Client: The site on this MarR family protein from Leptospira is mostly helical, and it mixes aromatic and aliphatic side chains with charged ones. How does a binder cover the greasy parts without stranding polar groups away from water?

The target is: MADSSSKKLSRKEILESVMMAIREMSALSVIISQTVAEKVGINSTDMECGDFLHMYGPMTAGKLAELSGLTTGAITGVIDRLEKANVAKREPDPSDRRKVLVVPCYKRVKEFESHYASLGKSASEALERYSTEQLNTFLSISRDMISISQTEIKHMREVE

The starting 89-residue minibinder is: MMYWYGVMMAKFLLDGDGKKDDEFSVILGQLLFHVLSGLNLKVLAEKVKRQADVNDDERAFLDELLDAIDDELSDEEIIEIIREFTRRR

The predicted pose of the binder on its target:
């Protein structure tokens, strides 16, 4: 038992574990979203579109498609399912009656809240156990990963 | 990232002791989450203000928050308005 688990991990072993942890966290985030979407009666794509509406407020179907990376044809089906699920609805734009906006519907807010309450509490409590120095380091690493991801998404969309 | 996950994290970061765990605690979490994430705060605050079950203290807080948004106060100043109300309620 003189393996790496019984001794202080090398820098290489720590880096490998961090990369694996990042991958697992990403995969689990997808599964959590998918699990809640199933309980609500919509698919994962629908859930993400609903999230954009809560995040940014009312918008056109075209804008929602752009944010979601979906075609205009695909977004229509998403909006129909969100309406049936009481997660979103279409309304006339009060400033321009020729425009139709997709708006968030708040009838199921308590249901969404209940699905995330335990996770939100557990995550917050976990973060509170760390020192300011540890949290600053984690924040710096997280911002680097976010920036890398945003840059690579942009690059992928430009290279054909 | 799941929107409501971010909201619930913000809620519990505001009030880790859970002294109040009512519907307005979730609203405070939403408001904080929108500020931290650069999301539209004014639309949310106006919607909440129109809810019939908002009490006088909560309405006064929302009025203060909307004034701060209209006056273009910094995110840090807006966060402190949210934190101060959370502490005193």
């Amino acid at each position: 038992m003189a393996d790496s688990s019984s001794k202080k991990l090398s820098r290489k072993e720590i880096l490998e574990s961090v990369m694996m942890a990042i991958r697992e966290m990403s995969a689990l985030s997808v599964i959590i979203s998918q699990t809640v979407a199933e309980k609500v009666g919509i698919n994962s794509t629908d859930m993400e579109c609903g999230d954009f509406l809560h995040m940014y407020g009312p918008m056109t179907a075209g804008k929602l498609a752009e944010l979601s990376g979906l075609t205009t044809g695909a977004i229509t089906g998403v909006i129909d399912r969100l309406e049936k699920a009481n997660v979103a609805k279409r309304e006339p734009d009060p400033s321009d009656r020729r425009k139709v906006l997709v708006v968030p519907c708040y009838k199921r807010v308590k249901e969404f809240e209940s699905h995330y309450a335990s996770l939100g509490k557990s995550a917050s409590e976990a973060l509170e156990r760390y020192s300011t120095e540890q949290l600053n380091t984690f924040l710096s690493i997280s911002r680097d990963m976010i920036s890398i991801s945003q840059t690579e998404i942009k690059h992928m969309r430009e290279v054909e | 990232m799941m929107y409501w996950y971010g909201v619930m994290m913000a809620k519990f970061l505001l009030d880790g002791d859970g002294k109040k765990d009512d519907e307005f605690s979730v609203i405070l979490g939403q408001l904080l989450f929108h500020v931290l994430s650069g999301l539209n705060l004014k639309v949310l605050a106006e919607k909440v203000k129109r809810q019939a079950d908002v009490n006088d203290d909560e309405r006064a807080f929302l009025d203060e928050l909307l004034d701060a948004i209209d006056d273009e106060l910094s995110d840090e100043e807006i966060i402190e308005i949210i934190r101060e109300f959370t502490r005193r309620r």

Consultant: We can compare each candidate with the current lead, initially that starting design. All the structures and outcomes are model predictions, untested by experiment. Substitutions are always in the binder.

Client: Y5, in the binder's first helix, lies against target Y116, L119, G120 and A123. V26, in its second, meets target E113. Does Y5F/V26M damage binding?

Consultant: It doesn't; predicted binding holds steady, and the lead stays. F5 keeps the same partners, while M26 adds target V109. The tyrosine hydroxyl looks dispensable, at least in this pairing.

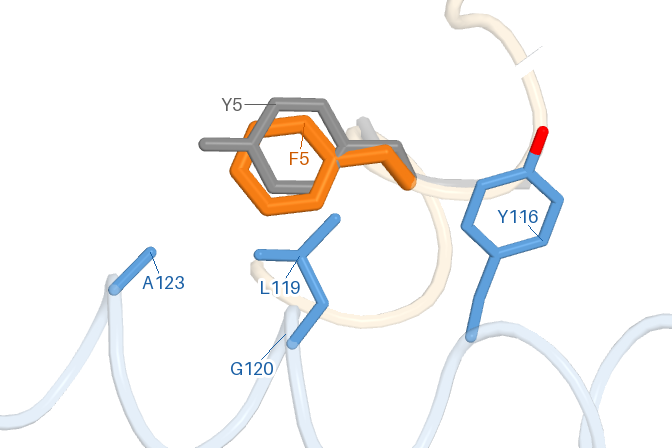
Y5F beside target Y116, L119, G120 and A123, with the old side chain gray, the new one orange and target residues blue. In every panel, a dashed line is a polar contact in that particular model; the description keeps to bonds found in a majority of the models.

Client: If Y5R put arginine against that same patch, would the complex be more or less stable?

Consultant: Less stable, the model predicts, so Y5 stays. No reliable pose emerges, but a charge probably suits this largely nonpolar patch poorly.

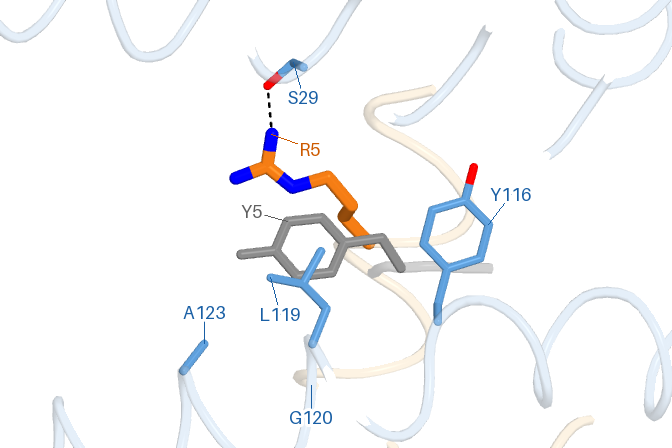
Y5R with target S29, Y116, L119, G120 and A123.

Client: Also in helix 1, Y3 contacts target D51, H54 and M55, and M9 contacts target G120, A123 and L127. Is Y3E/M9V stronger or weaker?

Consultant: Much weaker in the prediction, and it is dropped. Its placement is uncertain. Glutamate might repel target D51, and branched valine might strain the helix, but their effects can't be separated.

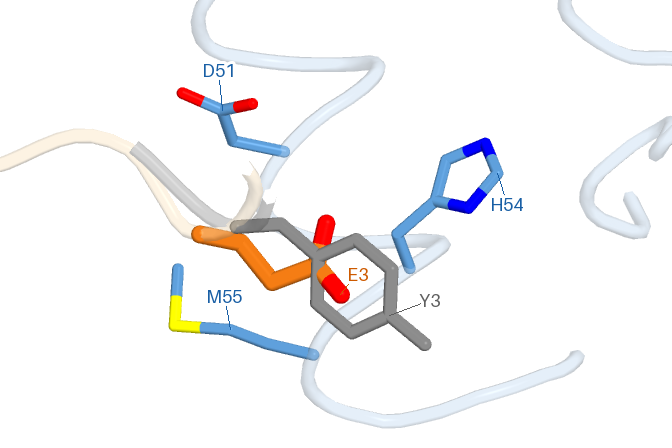
Y3E with target D51, H54 and M55.

Client: What does M9L alone, at that G120, A123 and L127 patch, do to affinity?

Consultant: It leaves predicted affinity about where it was, so M9 remains. Leucine touches target A123 and S124, apparently a fair trade for methionine's contacts.

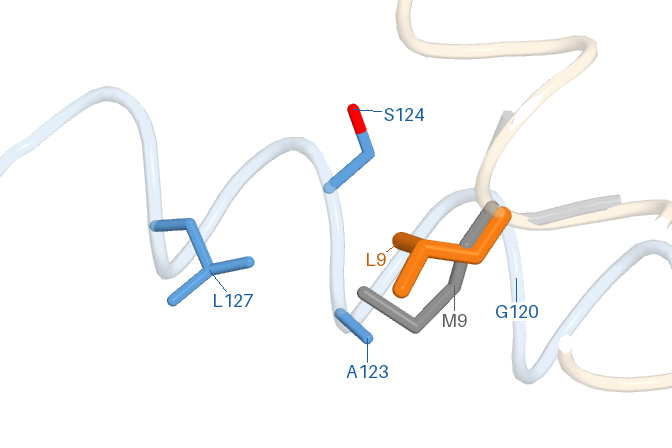
M9L with target G120, A123, S124 and L127.

Client: L13, further along helix 1, rests on target S124. Is L13E a stronger binder?

Consultant: No, it is expected to bind about as well, and isn't kept. E13 has no steady partner, and binder M9 loses target G120. Binder K11 and D21 form salt bridges to target E113 and K110, respectively. Position 13 seems peripheral.

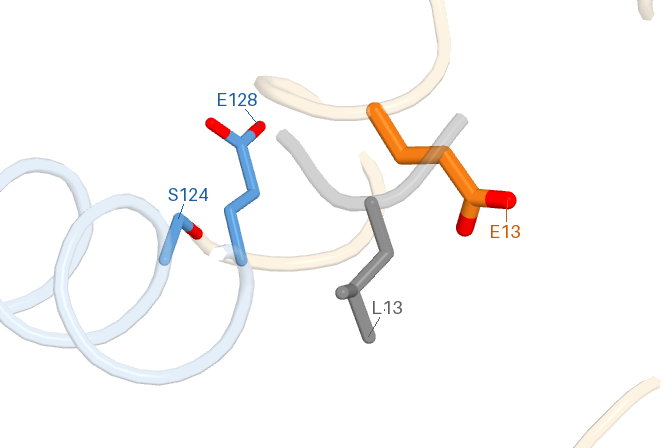
L13E with target S124 and E128.

Client: The binder's N-terminal M1 only grazes target D51, while Y3 covers target D51, H54 and M55. Does M1G/Y3F harm binding?

Consultant: It doesn't; computed binding is similar, and the lead is unchanged. The G1 backbone hydrogen-bonds to target D51 and Y116, and the M2 and F3 backbones also bond to D51. F3 keeps tyrosine's packing partners. The added bonds don't explain the level result.

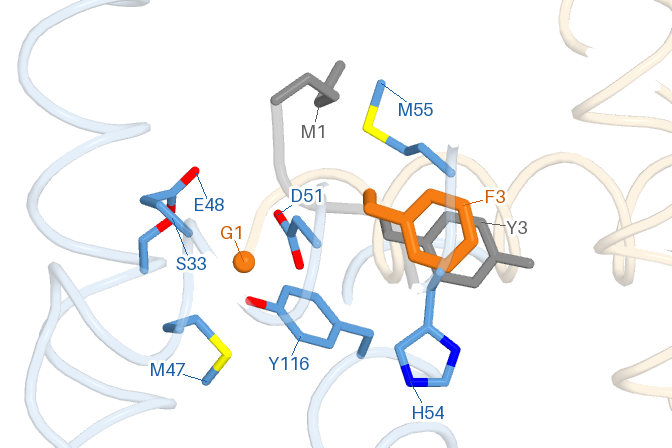
M1G/Y3F with target residues including D51, H54, M55 and Y116.

Client: Y3T/V26R replaces that same tyrosine and the valine beside target E113. Would the complex be more or less stable?

Consultant: Far less stable by prediction, with no trustworthy arrangement to inspect, so neither is kept. Both candidates lacking a ring at position 3 fare badly, which suggests it matters, though each carries a second substitution.

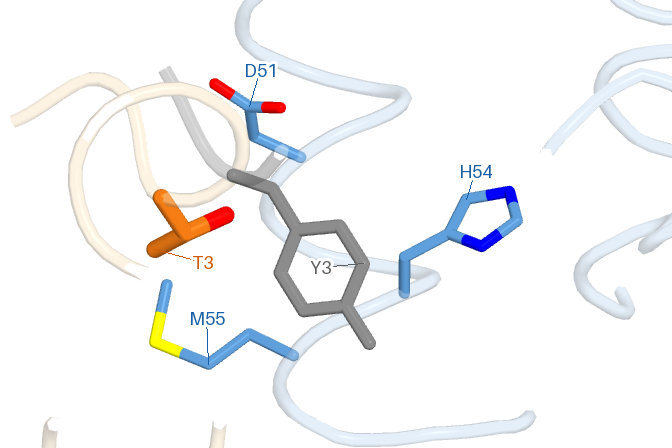
Y3T with target D51, H54 and M55.

Client: Take M1G alone, removing the methionine that brushes target D51. Stronger or weaker?

Consultant: Stronger, as modelled, and it becomes the current lead. G1 again makes backbone hydrogen bonds to target D51 and Y116. Binder M2 bonds to D51 too, though it leaves target I32. Glycine probably lets the exposed NH groups at the helix's start approach the carboxylate. Since M1G/Y3F brings no gain, Y3F appears to cancel this benefit.

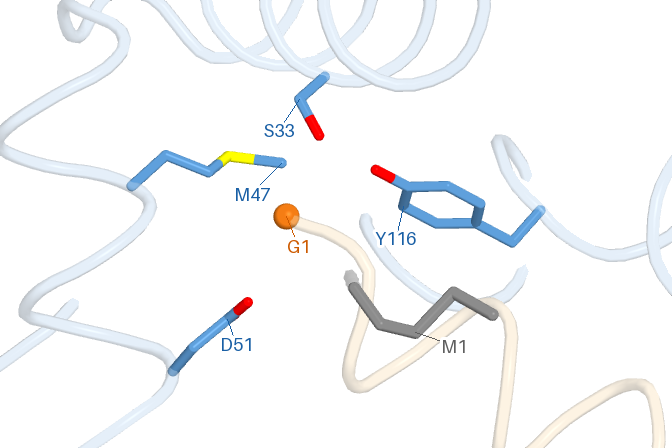
M1G near target S33, M47, D51 and Y116, with the old binder laid onto the new pose.

Client: M2 now has that backbone bond to target D51, and K47, in binder helix 3, leans on target Y106. What does M2Y/K47F do to affinity?

Consultant: Predicted affinity hardly moves, so the lead stands. Y2 only skims target S29, D51 and Y116, while F47 spreads over target P58, V103, P104 and Y106. Binder Y3 trades its backbone bond to target D51 for a bond to the backbone of target H54. Gains and losses may offset each other.

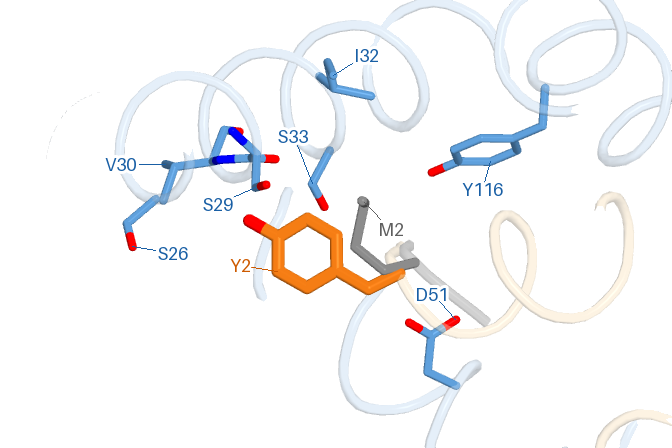
M2Y with target residues including S29, I32, D51 and Y116.

Client: In helix 1, F12 meets target A117, G120 and K121, and L13 meets target S124. Is F12Y/L13F a stronger binder?

Consultant: No, modelled binding is about equal, and the pair is set aside. Y12 contacts target K121, S124 and E125, and F13 contacts target S124 and E128. This polar stretch may offer little reward for extra aromatic bulk.

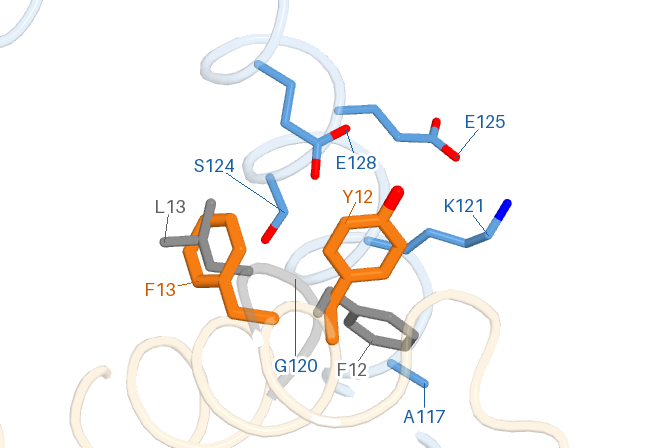
F12Y/L13F with target A117, G120, K121, S124, E125 and E128.

Client: W4, in helix 1, nestles among target H54, V109, F112, E113 and Y116. Does W4A damage binding?

Consultant: It does; predicted binding suffers, so W4 stays. Alanine reaches only F112 and Y116. The binder shifts, and its G1 and Y3 lose their backbone bonds to target D51. The indole likely both fills this hollow and positions the helix.

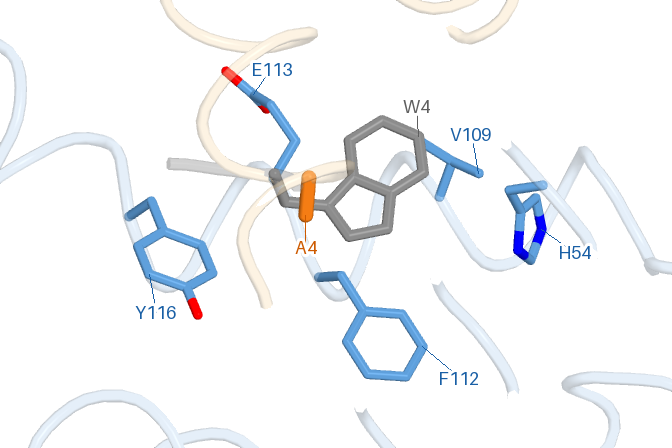
W4A with target H54, V109, F112, E113 and Y116.

Client: W4L/M8Y changes that tryptophan along with M8, which sits a turn away on target E113, Y116 and A117. More stable or less?

Consultant: The complex is predicted to be far less stable, and the lead is retained. With no dependable pose, I can only suggest that leucine underfills the hollow, tyrosine crowds the target helix, or both.

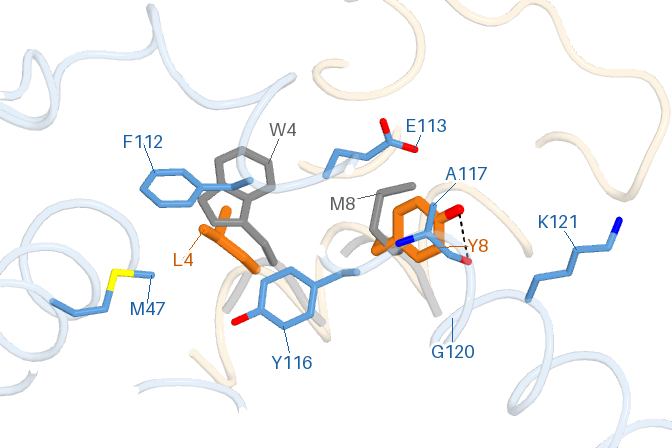
W4L/M8Y with target residues including F112, E113, Y116 and A117.

Client: K47S shortens the helix 3 lysine that lies against target Y106. Stronger or weaker?

Consultant: Much stronger in the model, so K47S joins M1G in the current lead. Serine hydrogen-bonds to Y106 and touches target P58. Binder K11 and D21 gain salt bridges, M2 regains target I32, and F12, L13 and L39 lose some packing. A small hydroxyl group may suit this loop better than a long cation. The same salt bridges accompany L13E without benefit, so they are unlikely to be the whole explanation.

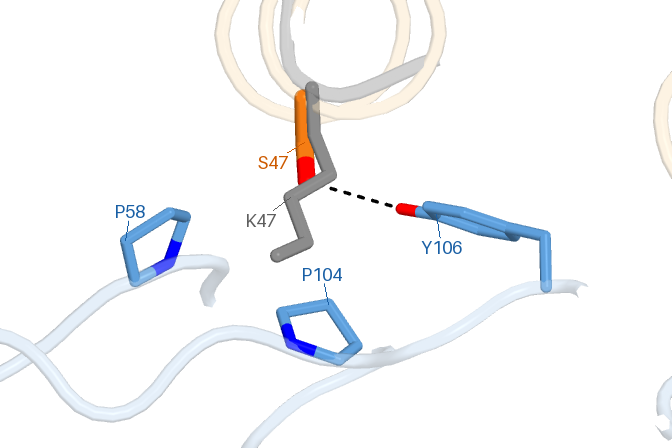
K47S near target P58, P104 and Y106, with the old binder laid onto the new pose.

Client: Y5 now touches target Y116, L119 and G120, and M8 still touches target E113, Y116 and A117. What does Y5F/M8A do to affinity?

Consultant: It raises predicted affinity, and both substitutions enter the current lead. F5 adds target A123, while A8 keeps E113 and Y116. Binder W4 gains contact with E113, although binder K11 loses its salt bridge there. Less bulk may let the helices settle together. Y5F/V26M is neutral, but that candidate isolates neither substitution, so the credit belongs to the pair.

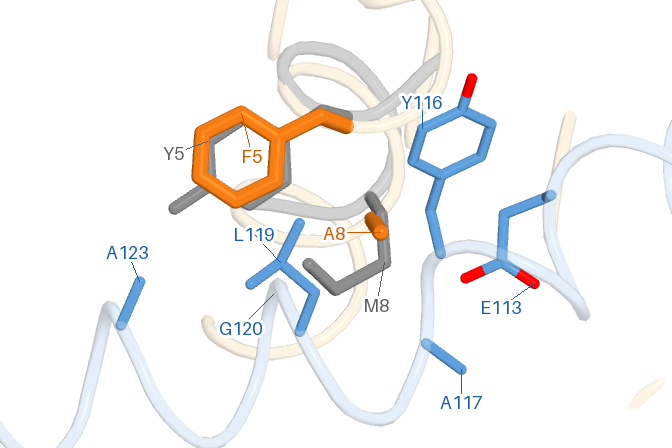
Y5F/M8A with target E113, Y116, A117, L119, G120 and A123.

Client: W4 sits among target H54, V109, F112, E113 and Y116, and V26 against target V109, K110 and E113. Is W4M/V26Y a stronger binder?

Consultant: No, it is predicted to be weaker, and isn't adopted. M4 keeps all of tryptophan's partners, while Y26 keeps K110 and E113 but loses V109. A flexible chain may reach the same residues without filling the space as an indole does, though V26Y could share the blame.

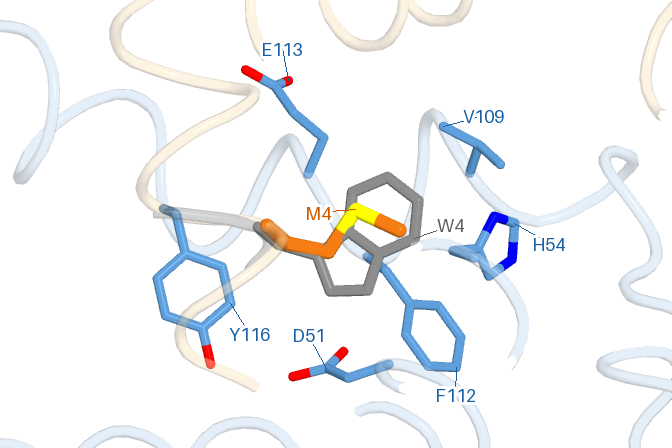
W4M with target D51, H54, V109, F112, E113 and Y116.

Client: Which candidate ranks highest overall?

Consultant: M1G/Y5F/M8A/K47S, predicted to bind far better than the start. Its sequence is: GMYWFGVAMAKFLLDGDGKKDDEFSVILGQLLFHVLSGLNLKVLAESVKRQADVNDDERAFLDELLDAIDDELSDEEIIEIIREFTRRR

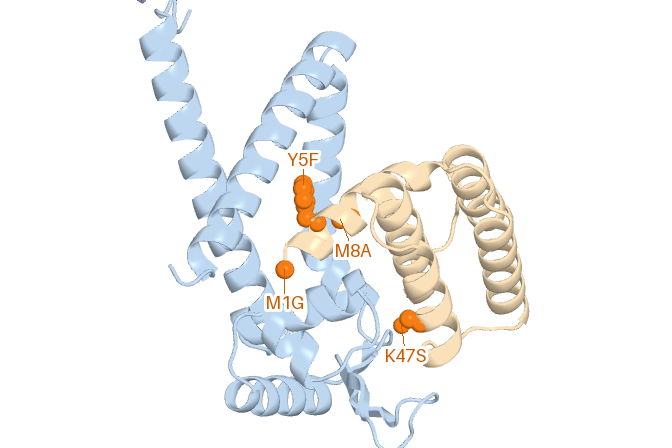
The whole final complex, with the target pale blue, the binder pale orange and side chains that differ from the start as orange spheres.

Client: So what does this target want from a binder?

Consultant: The predictions favor a first helix that opens with glycine, presenting backbone to target D51, and continues with an aromatic face. That means tyrosine at 3 against target H54 and M55, tryptophan at 4 by target F112 and Y116, and phenylalanine at 5 over target L119 and G120, paired with a small alanine at 8. Binder positions 9, 12 and 13 tolerate some variation.

Beyond that helix, they favor a small hydrogen-bonding residue at 47, facing target Y106. In the modelled complex, binder I27, L44 and V48 also surround that tyrosine, while binder D21 and R50 pair with target K110 and E91.

The predictions argue against shrinking W4 or placing arginine at 5. Less certainly, because the evidence comes from paired substitutions, they also disfavor losing the ring at 3 or adding one at 8.